# Substitutions in a minibinder against an N-acetylmuramidase domain-containing protein

The target is an N-acetylmuramidase domain-containing protein from Pseudomonadota.

Target sequence: MTRTLTHDQQQAAALYLGIPQATLQAVQEIEARTTGFMPDGRPVVLFERHIMFRQLKKHGLDADQLMQQFPDLVNEKAGGWQGSNREHYRLNLAKQIHINSAIESTSWGLFQIMGFHWETLGYRSAVDFELQMNESEQMQLDAFVRFVDANPKIHDALKRQNWPEFARRYNGPQYKRNQYDVKLAAAFEKFSKAVA

Starting binder sequence: MSEEEIKAEAKEYEAAVEEYNKLSDENGGKFLNADAVKKLLKKFFGFDDDDFEDLDFDDLYESLFYLLSRMSRFYARFLE

A model of the two together, with the target as the first chain:
């Protein structure tokens, strides 16, 4: 059994969203990582210590004191990344401080979705979100599906293949700097010509 | 995305982080205030003053962290 996303799983997600499979294929090619897992079988993560500081405060913890004790894991300043293999090490140390904040301060999987979105995306908890990201690329894609469901204007842009509007909302108003709209449109044309 | 494109976006993310940290230093090493968050949104994400009219402080931070996360989506790949 493979945890890799299948064409059928991708097709099911596109059908659920009411968009062509080629639309979802284009988004994945341009906006997502090629794989959601590291060679050792753990999901791809990036732990952000400045988001950890913010999440600790939101949870009522003394983030200033914790920053003094663990400045590599809790900090108002960003940084401190050590490589994809060592980002799980940082995450595991941060969990020893506060599990929910650590998960919420980490981006996960194919789409690098921040864990602090768990409630808006309809997961039962931060831990539930983490379990889903560990399960498979199908579940990592489901996080993107939930994000689209929660964002009607992004969803509408995908339904109409309005690539400039999708890129503006998903990547930000300066999307043309990296040519996301052009790349998405080209990918969509490529996948539309392929018979699935 | 090509290796070249991943590297370019990773460098853009590093520049945004450098500016974030600079603004934090200017605020005594503390949380960015609303003006600093707006500066980042303008500089790296193309916001203008009209984009801020309906956003409270939490909305500004949510927008910044969301957009930074989009900019950083390939950064772990770059670090490999």
């Amino acid at each position: 059994m493979t945890r890799t996303l299948t064409h059928d799983q991708q097709q099911a997600a596109a059908l659920y969203l009411g968009i062509p499979q080629a639309t979802l294929q284009a988004v994945q090619e341009i906006e997502a990582r090629t794989t959601g897992f590291m060679p050792d079988g753990r999901p791809v993560v990036l732990f952000e210590r400045h988001i950890m500081f913010r999440q600790l405060k939101k949870h009522g913890l003394d983030a200033d004191q914790l920053m003094q004790q663990f400045p590599d894991l809790v900090n108002e300043k960003a940084g401190g990344w050590q490589g994809s293999n060592r980002e799980h090490y940082r995450l595991n140390l941060a969990k020893q401080i506060h599990i929910n904040s650590a998960i919420e301060s980490t981006s996960w999987g194919l789409f690098q979705i921040m864990g602090f979105h768990w409630e808006t995306l309809g997961y039962r908890s931060a831990v539930d979100f983490e379990l889903q990201m560990n399960e498979s690329e199908q579940m990592q894609l489901d996080a993107f599906v939930r994000f689209v469901d929660a964002n009607p204007k992004i969803h509408d842009a995908l339904k109409r293949q309005n690539w400039p509007e999708f890129a503006r909302r998903y990547n930000g108003p300066q999307y043309k700097r990296n040519q996301y709209d052009v790349k998405l449109a080209a990918a969509f044309e490529k996948f539309s010509k392929a018979v699935a | 995305m090509s290796e070249e494109e991943i590297k370019a976006e990773a460098k853009e993310y590093e520049a945004a982080v450098e500016e974030y940290n600079k603004l934090s230093d200017e605020n005594g090493g503390k949380f960015l205030n609303a003006d600093a968050v707006k500066k980042l949104l303008k500089k790296f994400f193309g916001f203008d003053d009209d984009d801020f009219e309906d956003l409270d402080f939490d909305d500004l931070y949510e927008s910044l962290f969301y957009l930074l996360s989009r900019m950083s989506r390939f950064y772990a790949r770059f670090l490999e």

All structures and binding changes here are computed predictions, not laboratory measurements.

## R77E

What does reversing a charge with R77E, in the binder's third helix, do?

Result: Predicted binding is essentially unchanged, so the starting design remains the current lead. R77 only grazes the target's R33, whereas glutamate forms a salt bridge with it. Elsewhere, binder F31 stops packing against target E76, which may offset the new bridge.

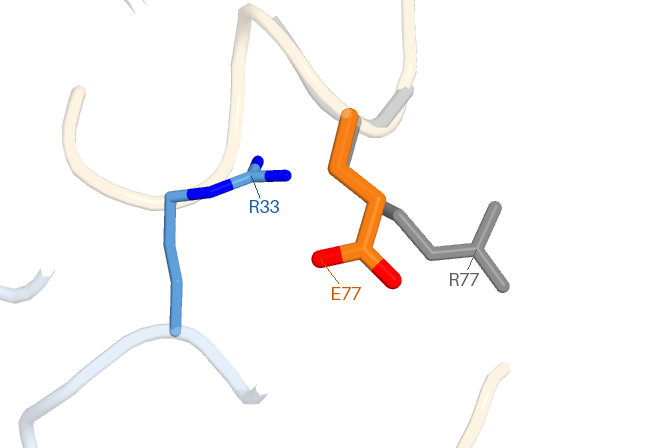
R77E beside target R33, with the old side chain gray, the new one orange and target residues blue. These views use one predicted model apiece and draw its polar contacts as dashes; the text follows the consensus of the predictions, so the two can differ.

## R70W/S72L/A76H

How does the third helix take the bulkier R70W/S72L/A76H?

Result: The mutant is predicted to weaken binding greatly. Binder R70 hydrogen-bonds to target Y170 and the backbone of F111 and Q112, a network tryptophan is unlikely to reproduce. The other two positions have little contact to lose, though larger residues could crowd the target. No reliable pose emerges to separate these effects.

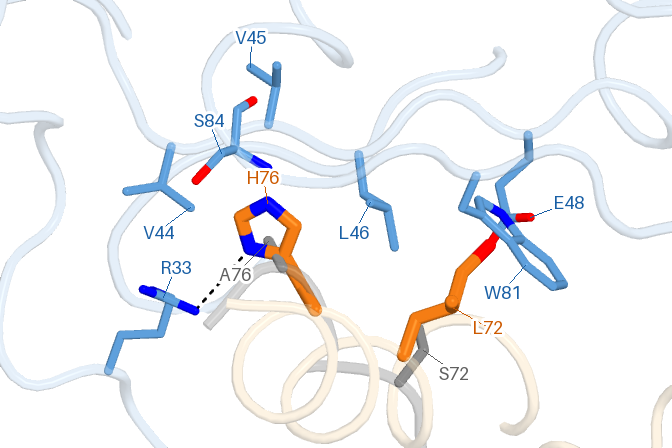
A76H and S72L near target R33, L46, E48 and S84.

## F74E

What happens when F74E swaps a third-helix ring for an acid?

Result: A large predicted loss follows, with no dependable pose. Binder F74 packs against target A32 and R33. Glutamate could in principle pair with that arginine, but the ring's broad nonpolar surface appears to matter more.

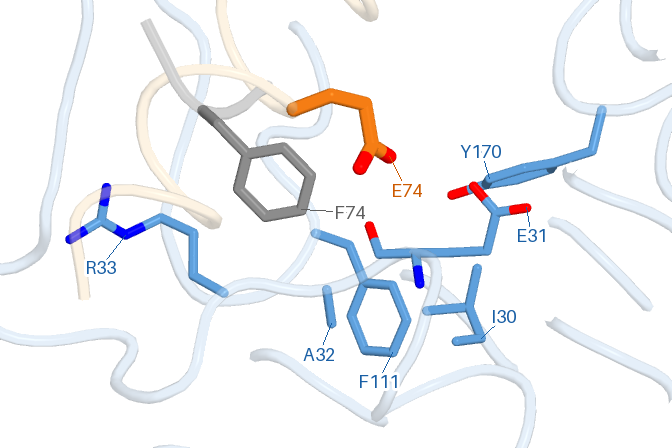
F74E overlaid on the current lead's pose, near target E31, A32 and R33.

## V17A/F44L/F74L

How does V17A/F44L/F74L, shrinking a hydrophobic residue in each helix, fare?

Result: It is predicted to impair binding severely. Binder V17 normally rests on target A78 and W81, and F74 on A32 and R33, while F44's backbone hydrogen-bonds to target R177. Reduced packing is a plausible cause, but the mutant's placement is uncertain.

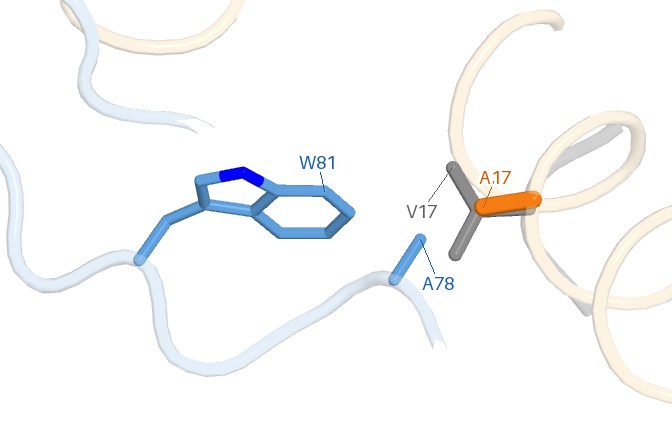
V17A beside target A78 and W81.

## R73S

What follows from R73S, shortening a third-helix arginine?

Result: Predicted binding weakens sharply, and no convincing pose remains. Binder R73 forms a salt bridge with target E31, hydrogen-bonds to its backbone and to Y180, and packs along Q112. Serine has neither the charge nor the reach for this.

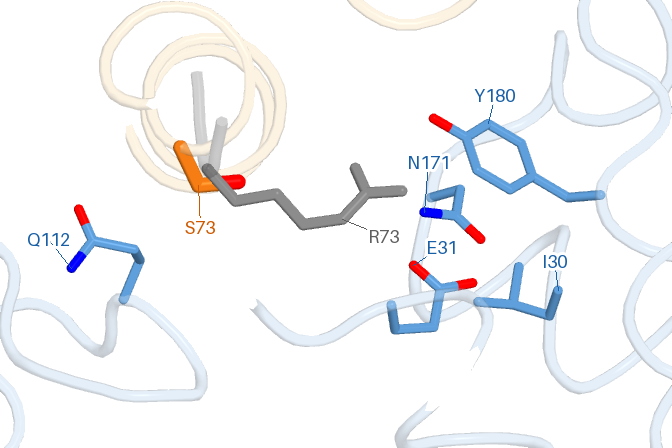
R73S among target E31, Q112 and Y180.

## F47Y/E62D/L67E

What does F47Y/E62D/L67E do across a loop and the third helix?

Result: The predicted loss is large, and the docking unreliable. In the current lead, F47 packs on target P173, E62 pairs with target R54, and L67 skims target N171 and G172. L67E is the biggest chemical change, but its share cannot be isolated.

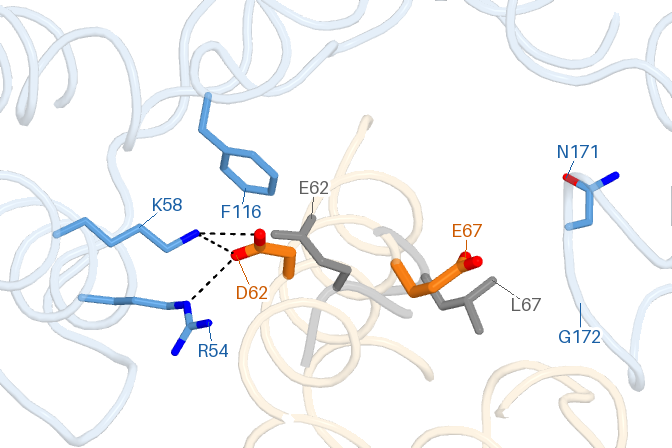
E62D and L67E with target R54, F116, N171 and G172.

## N21Y/K43Q/L79A

How does the binder respond to N21Y/K43Q/L79A, spread over its helices?

Result: The mutant is predicted to weaken binding substantially, leaving its position unresolved. Binder N21 hydrogen-bonds to the backbone of target A78, L79 packs on target W81 and G83, and K43 is peripheral. Tyrosine may be too large for the first role and alanine too small for the second.

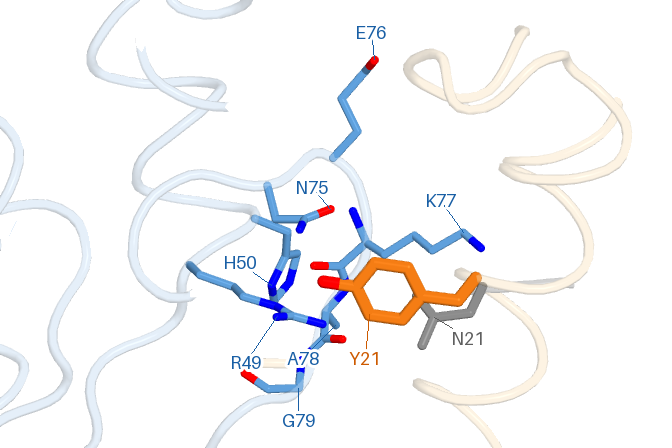
N21Y overlaid on the current lead's pose, near target E76, K77 and A78.

## N21A/L67D/R70S

What about N21A/L67D/R70S, in the first and third helices?

Result: This brings a steep predicted loss without a trustworthy pose. Alanine cannot make binder N21's side-chain hydrogen bond, and serine is probably too short to replace R70 against target F111, Q112 and Y170. The aspartate may contribute too.

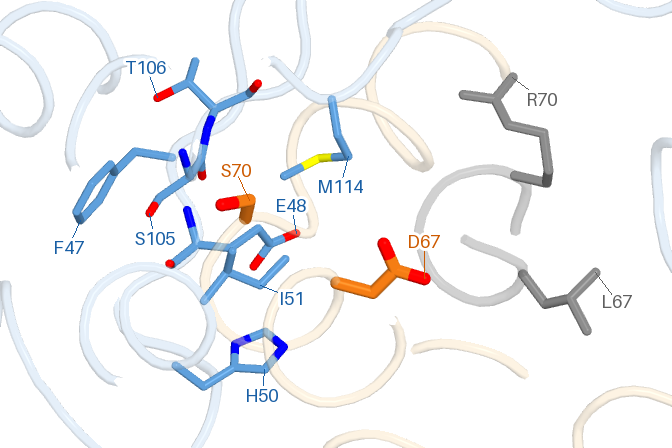
R70S and L67D overlaid on the current lead's pose, with target E48, H50, I51 and M114.

## E9M

What is the effect of E9M in the first helix?

Result: E9M is predicted to impair binding greatly, with no clear placement. Binder E9 hydrogen-bonds to target Y180, which binder R73 also engages. Methionine is similarly long but a poor hydrogen-bond acceptor, suggesting that the carboxylate matters.

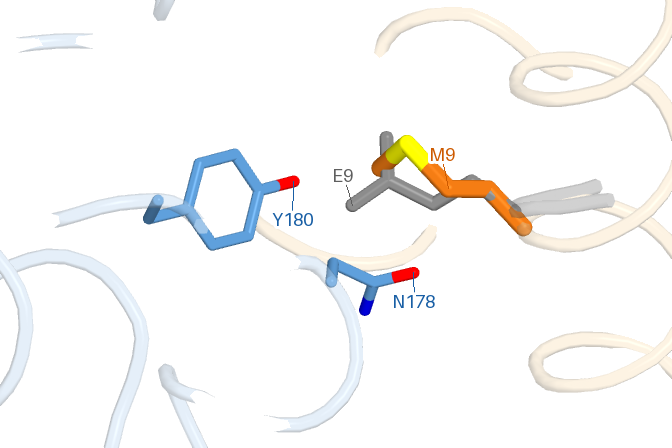
E9M near target N178 and Y180.

## D25E/F44M/R73Q

How does D25E/F44M/R73Q, one substitution per helix, turn out?

Result: The predicted loss is severe, and the pose uncertain. Glutamate could preserve binder D25's salt bridge with target K77, and methionine F44's backbone bond. Glutamine cannot form R73's salt bridge with target E31, making it the likeliest cause, though unproven.

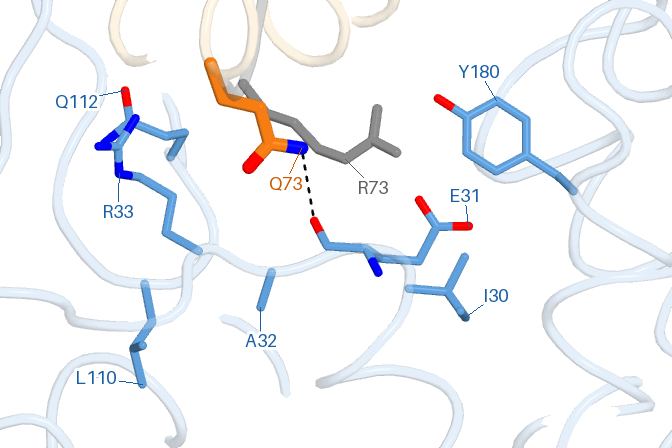
R73Q among target E31, Q112 and Y180.

## Y61R/F65H/F74W

What happens when Y61R/F65H/F74W replaces third-helix aromatics?

Result: The mutant is predicted to weaken binding and lacks a reliable pose. Binder F65 nestles among target H50, I51, R54 and F116, where polar histidine may fit less well. Y61R puts a positive charge near target R54, and F74W enlarges the ring against target A32 and R33. Any could contribute.

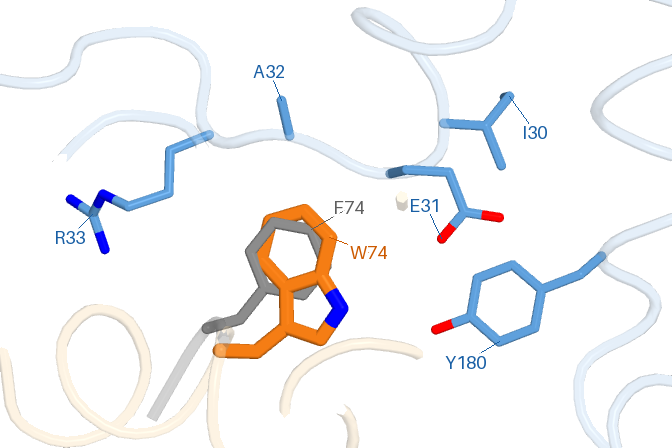
F74W near target E31, A32 and R33.

## R73F

What does R73F, placing a ring in the third helix, do?

Result: It gives a large predicted loss and no credible pose. Phenylalanine offers packing surface but no charge or hydrogen-bond donor for target E31 and Y180. Together with R73S, this suggests that arginine's polar tip matters, beyond its bulk.

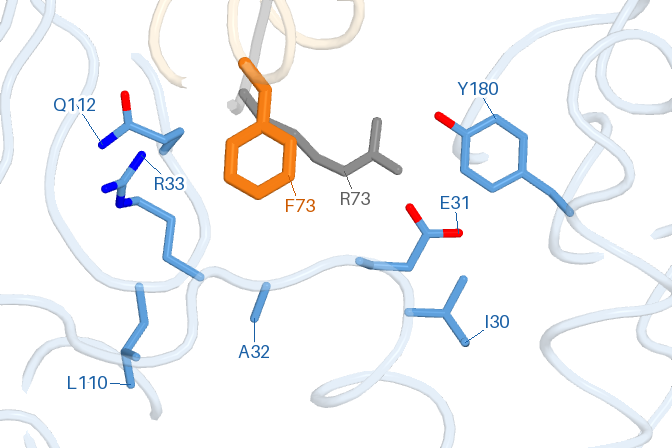
R73F among target E31, Q112 and Y180.

## S24A

What comes of S24A, removing a hydroxyl from the first helix?

Result: S24A is predicted to strengthen binding greatly, and this mutant becomes the current lead. Serine brushes target E76 and K77, and alanine only K77, so direct contacts explain little. Alanine favors helices and may steady this one. Elsewhere, binder K30's backbone bonds to target E76, Y66 packs on target H117 and R73 bonds to target N171, while F31 loses its packing on E76.

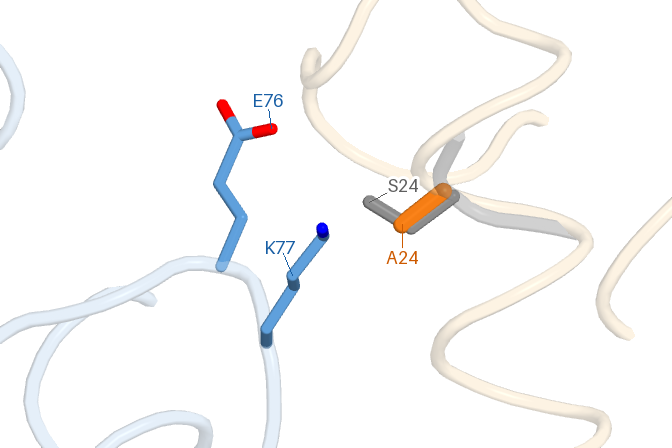
S24A beside target E76 and K77.

## Y13L/Y61F/F74Y

How does Y13L/Y61F/F74Y, in the first and third helices, compare?

Result: Predicted binding falls steeply, with no settled pose. Leucine cannot make binder Y13's hydrogen bond to target E48 and may cover target W81 less well. The other substitutions alter rings packed against target R54, A32 and R33, so the cause stays open.

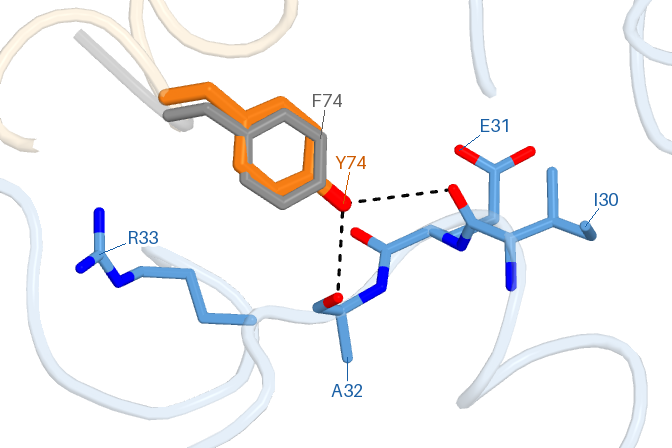
F74Y near target E31, A32 and R33.

## L67R

What does L67R, adding a third-helix charge, do?

Result: It is predicted to impair binding markedly. Leucine hardly meets target N171 and G172, whereas arginine hydrogen-bonds to the backbone of target R169. However, neighboring binder Y66 stops packing on target Y170, so the new bond may come at the cost of a better contact.

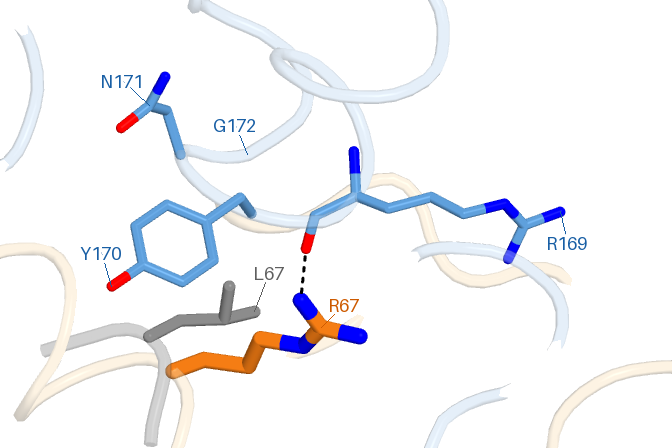
L67R near target R169, Y170, N171 and G172.

## Y20F/E62D/L68M

How do the conservative substitutions Y20F/E62D/L68M fare together?

Result: They yield a large predicted gain and join S24A in the current lead. Binder F20 keeps tyrosine's packing on target H50 but loses its hydrogen bond to the target's E76 backbone. The shorter D62 retains the salt bridge with target R54, drops that with K58 and packs on F116. Position 68 has no consistent target contact either way. Binder F31 regains packing on target E76, while Y61 leaves target R54 and R73 leaves target N171. A snugger fit is possible, but no single substitution can be credited.

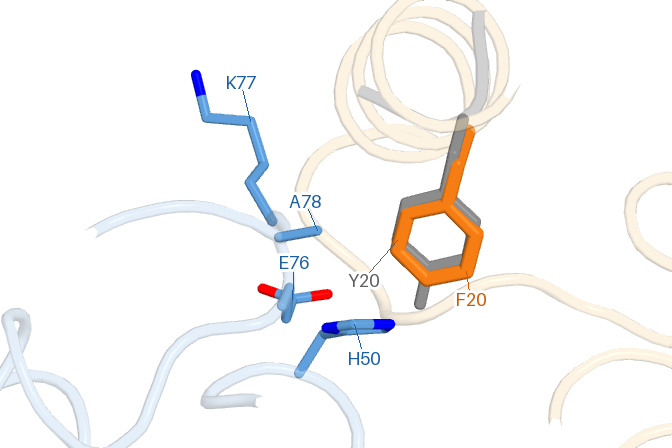
Y20F near target H50, E76, K77 and A78.

## Y75I

What happens when Y75I puts a branched residue in the third helix?

Result: Y75I is predicted to weaken binding greatly. Tyrosine packs on target L46 and W81, while isoleucine makes no lasting contact, probably for lack of reach. Binder R73 also loses its packing on target Y180 and its bond to the I30 backbone, despite regaining N171.

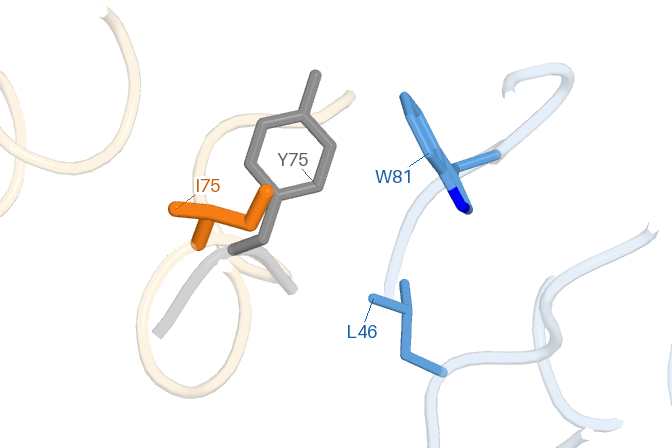
Y75I beside target L46 and W81.

## F31L/F47Y/L67R

How does F31L/F47Y/L67R, in the loops and third helix, perform?

Result: A predicted loss leaves the current lead in place. Binder L31 still packs on target F53 and R54 and adds K57, but gives up E76. Y47 keeps the contact with target P173, and R67 bonds to the target's backbone at R169 and Y170. Binder D25 also approaches the like-charged target E76, which may count against the mutant.

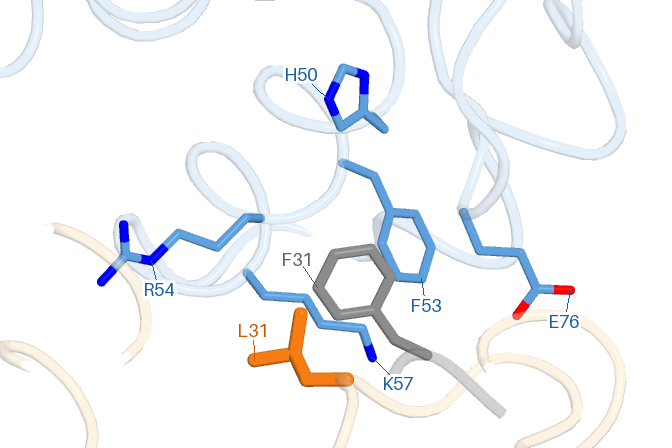
F31L among target F53, R54, K57 and E76.

## What the target wants from a binder

The best design overall carries Y20F/S24A/E62D/L68M and is predicted to bind much more strongly than the start.

Final binder sequence: MSEEEIKAEAKEYEAAVEEFNKLADENGGKFLNADAVKKLLKKFFGFDDDDFEDLDFDDLYDSLFYLMSRMSRFYARFLE

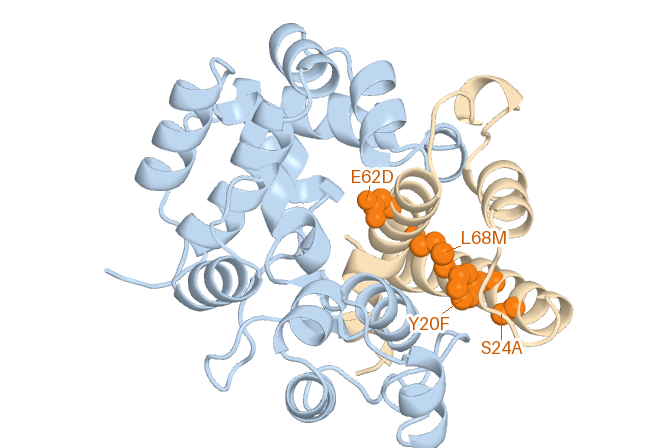
The final complex, with the target pale blue, the binder pale orange and side chains that differ from the start as orange spheres.

The predictions favor an interface centered on the binder's third helix. Single substitutions support arginine at 73 for target E31 and Y180, phenylalanine at 74 for A32 and R33, and tyrosine at 75 for L46 and W81. In the first helix, they support glutamate at 9 for target Y180 and alanine at 24.

Less directly, the models favor keeping binder R70 against the target's F111 and Q112 backbone, and aromatics at 13, 31, 65 and 66 against target W81, F53, I51 and Y170, respectively. Binder F20, D62 and M68 are supported only as a set.

The predictions argue against replacing these polar anchors with nonpolar residues, shrinking the packed rings or putting a charge at binder position 67. An added salt bridge or hydrogen bond, as in R77E or L67R, does not by itself improve predicted binding.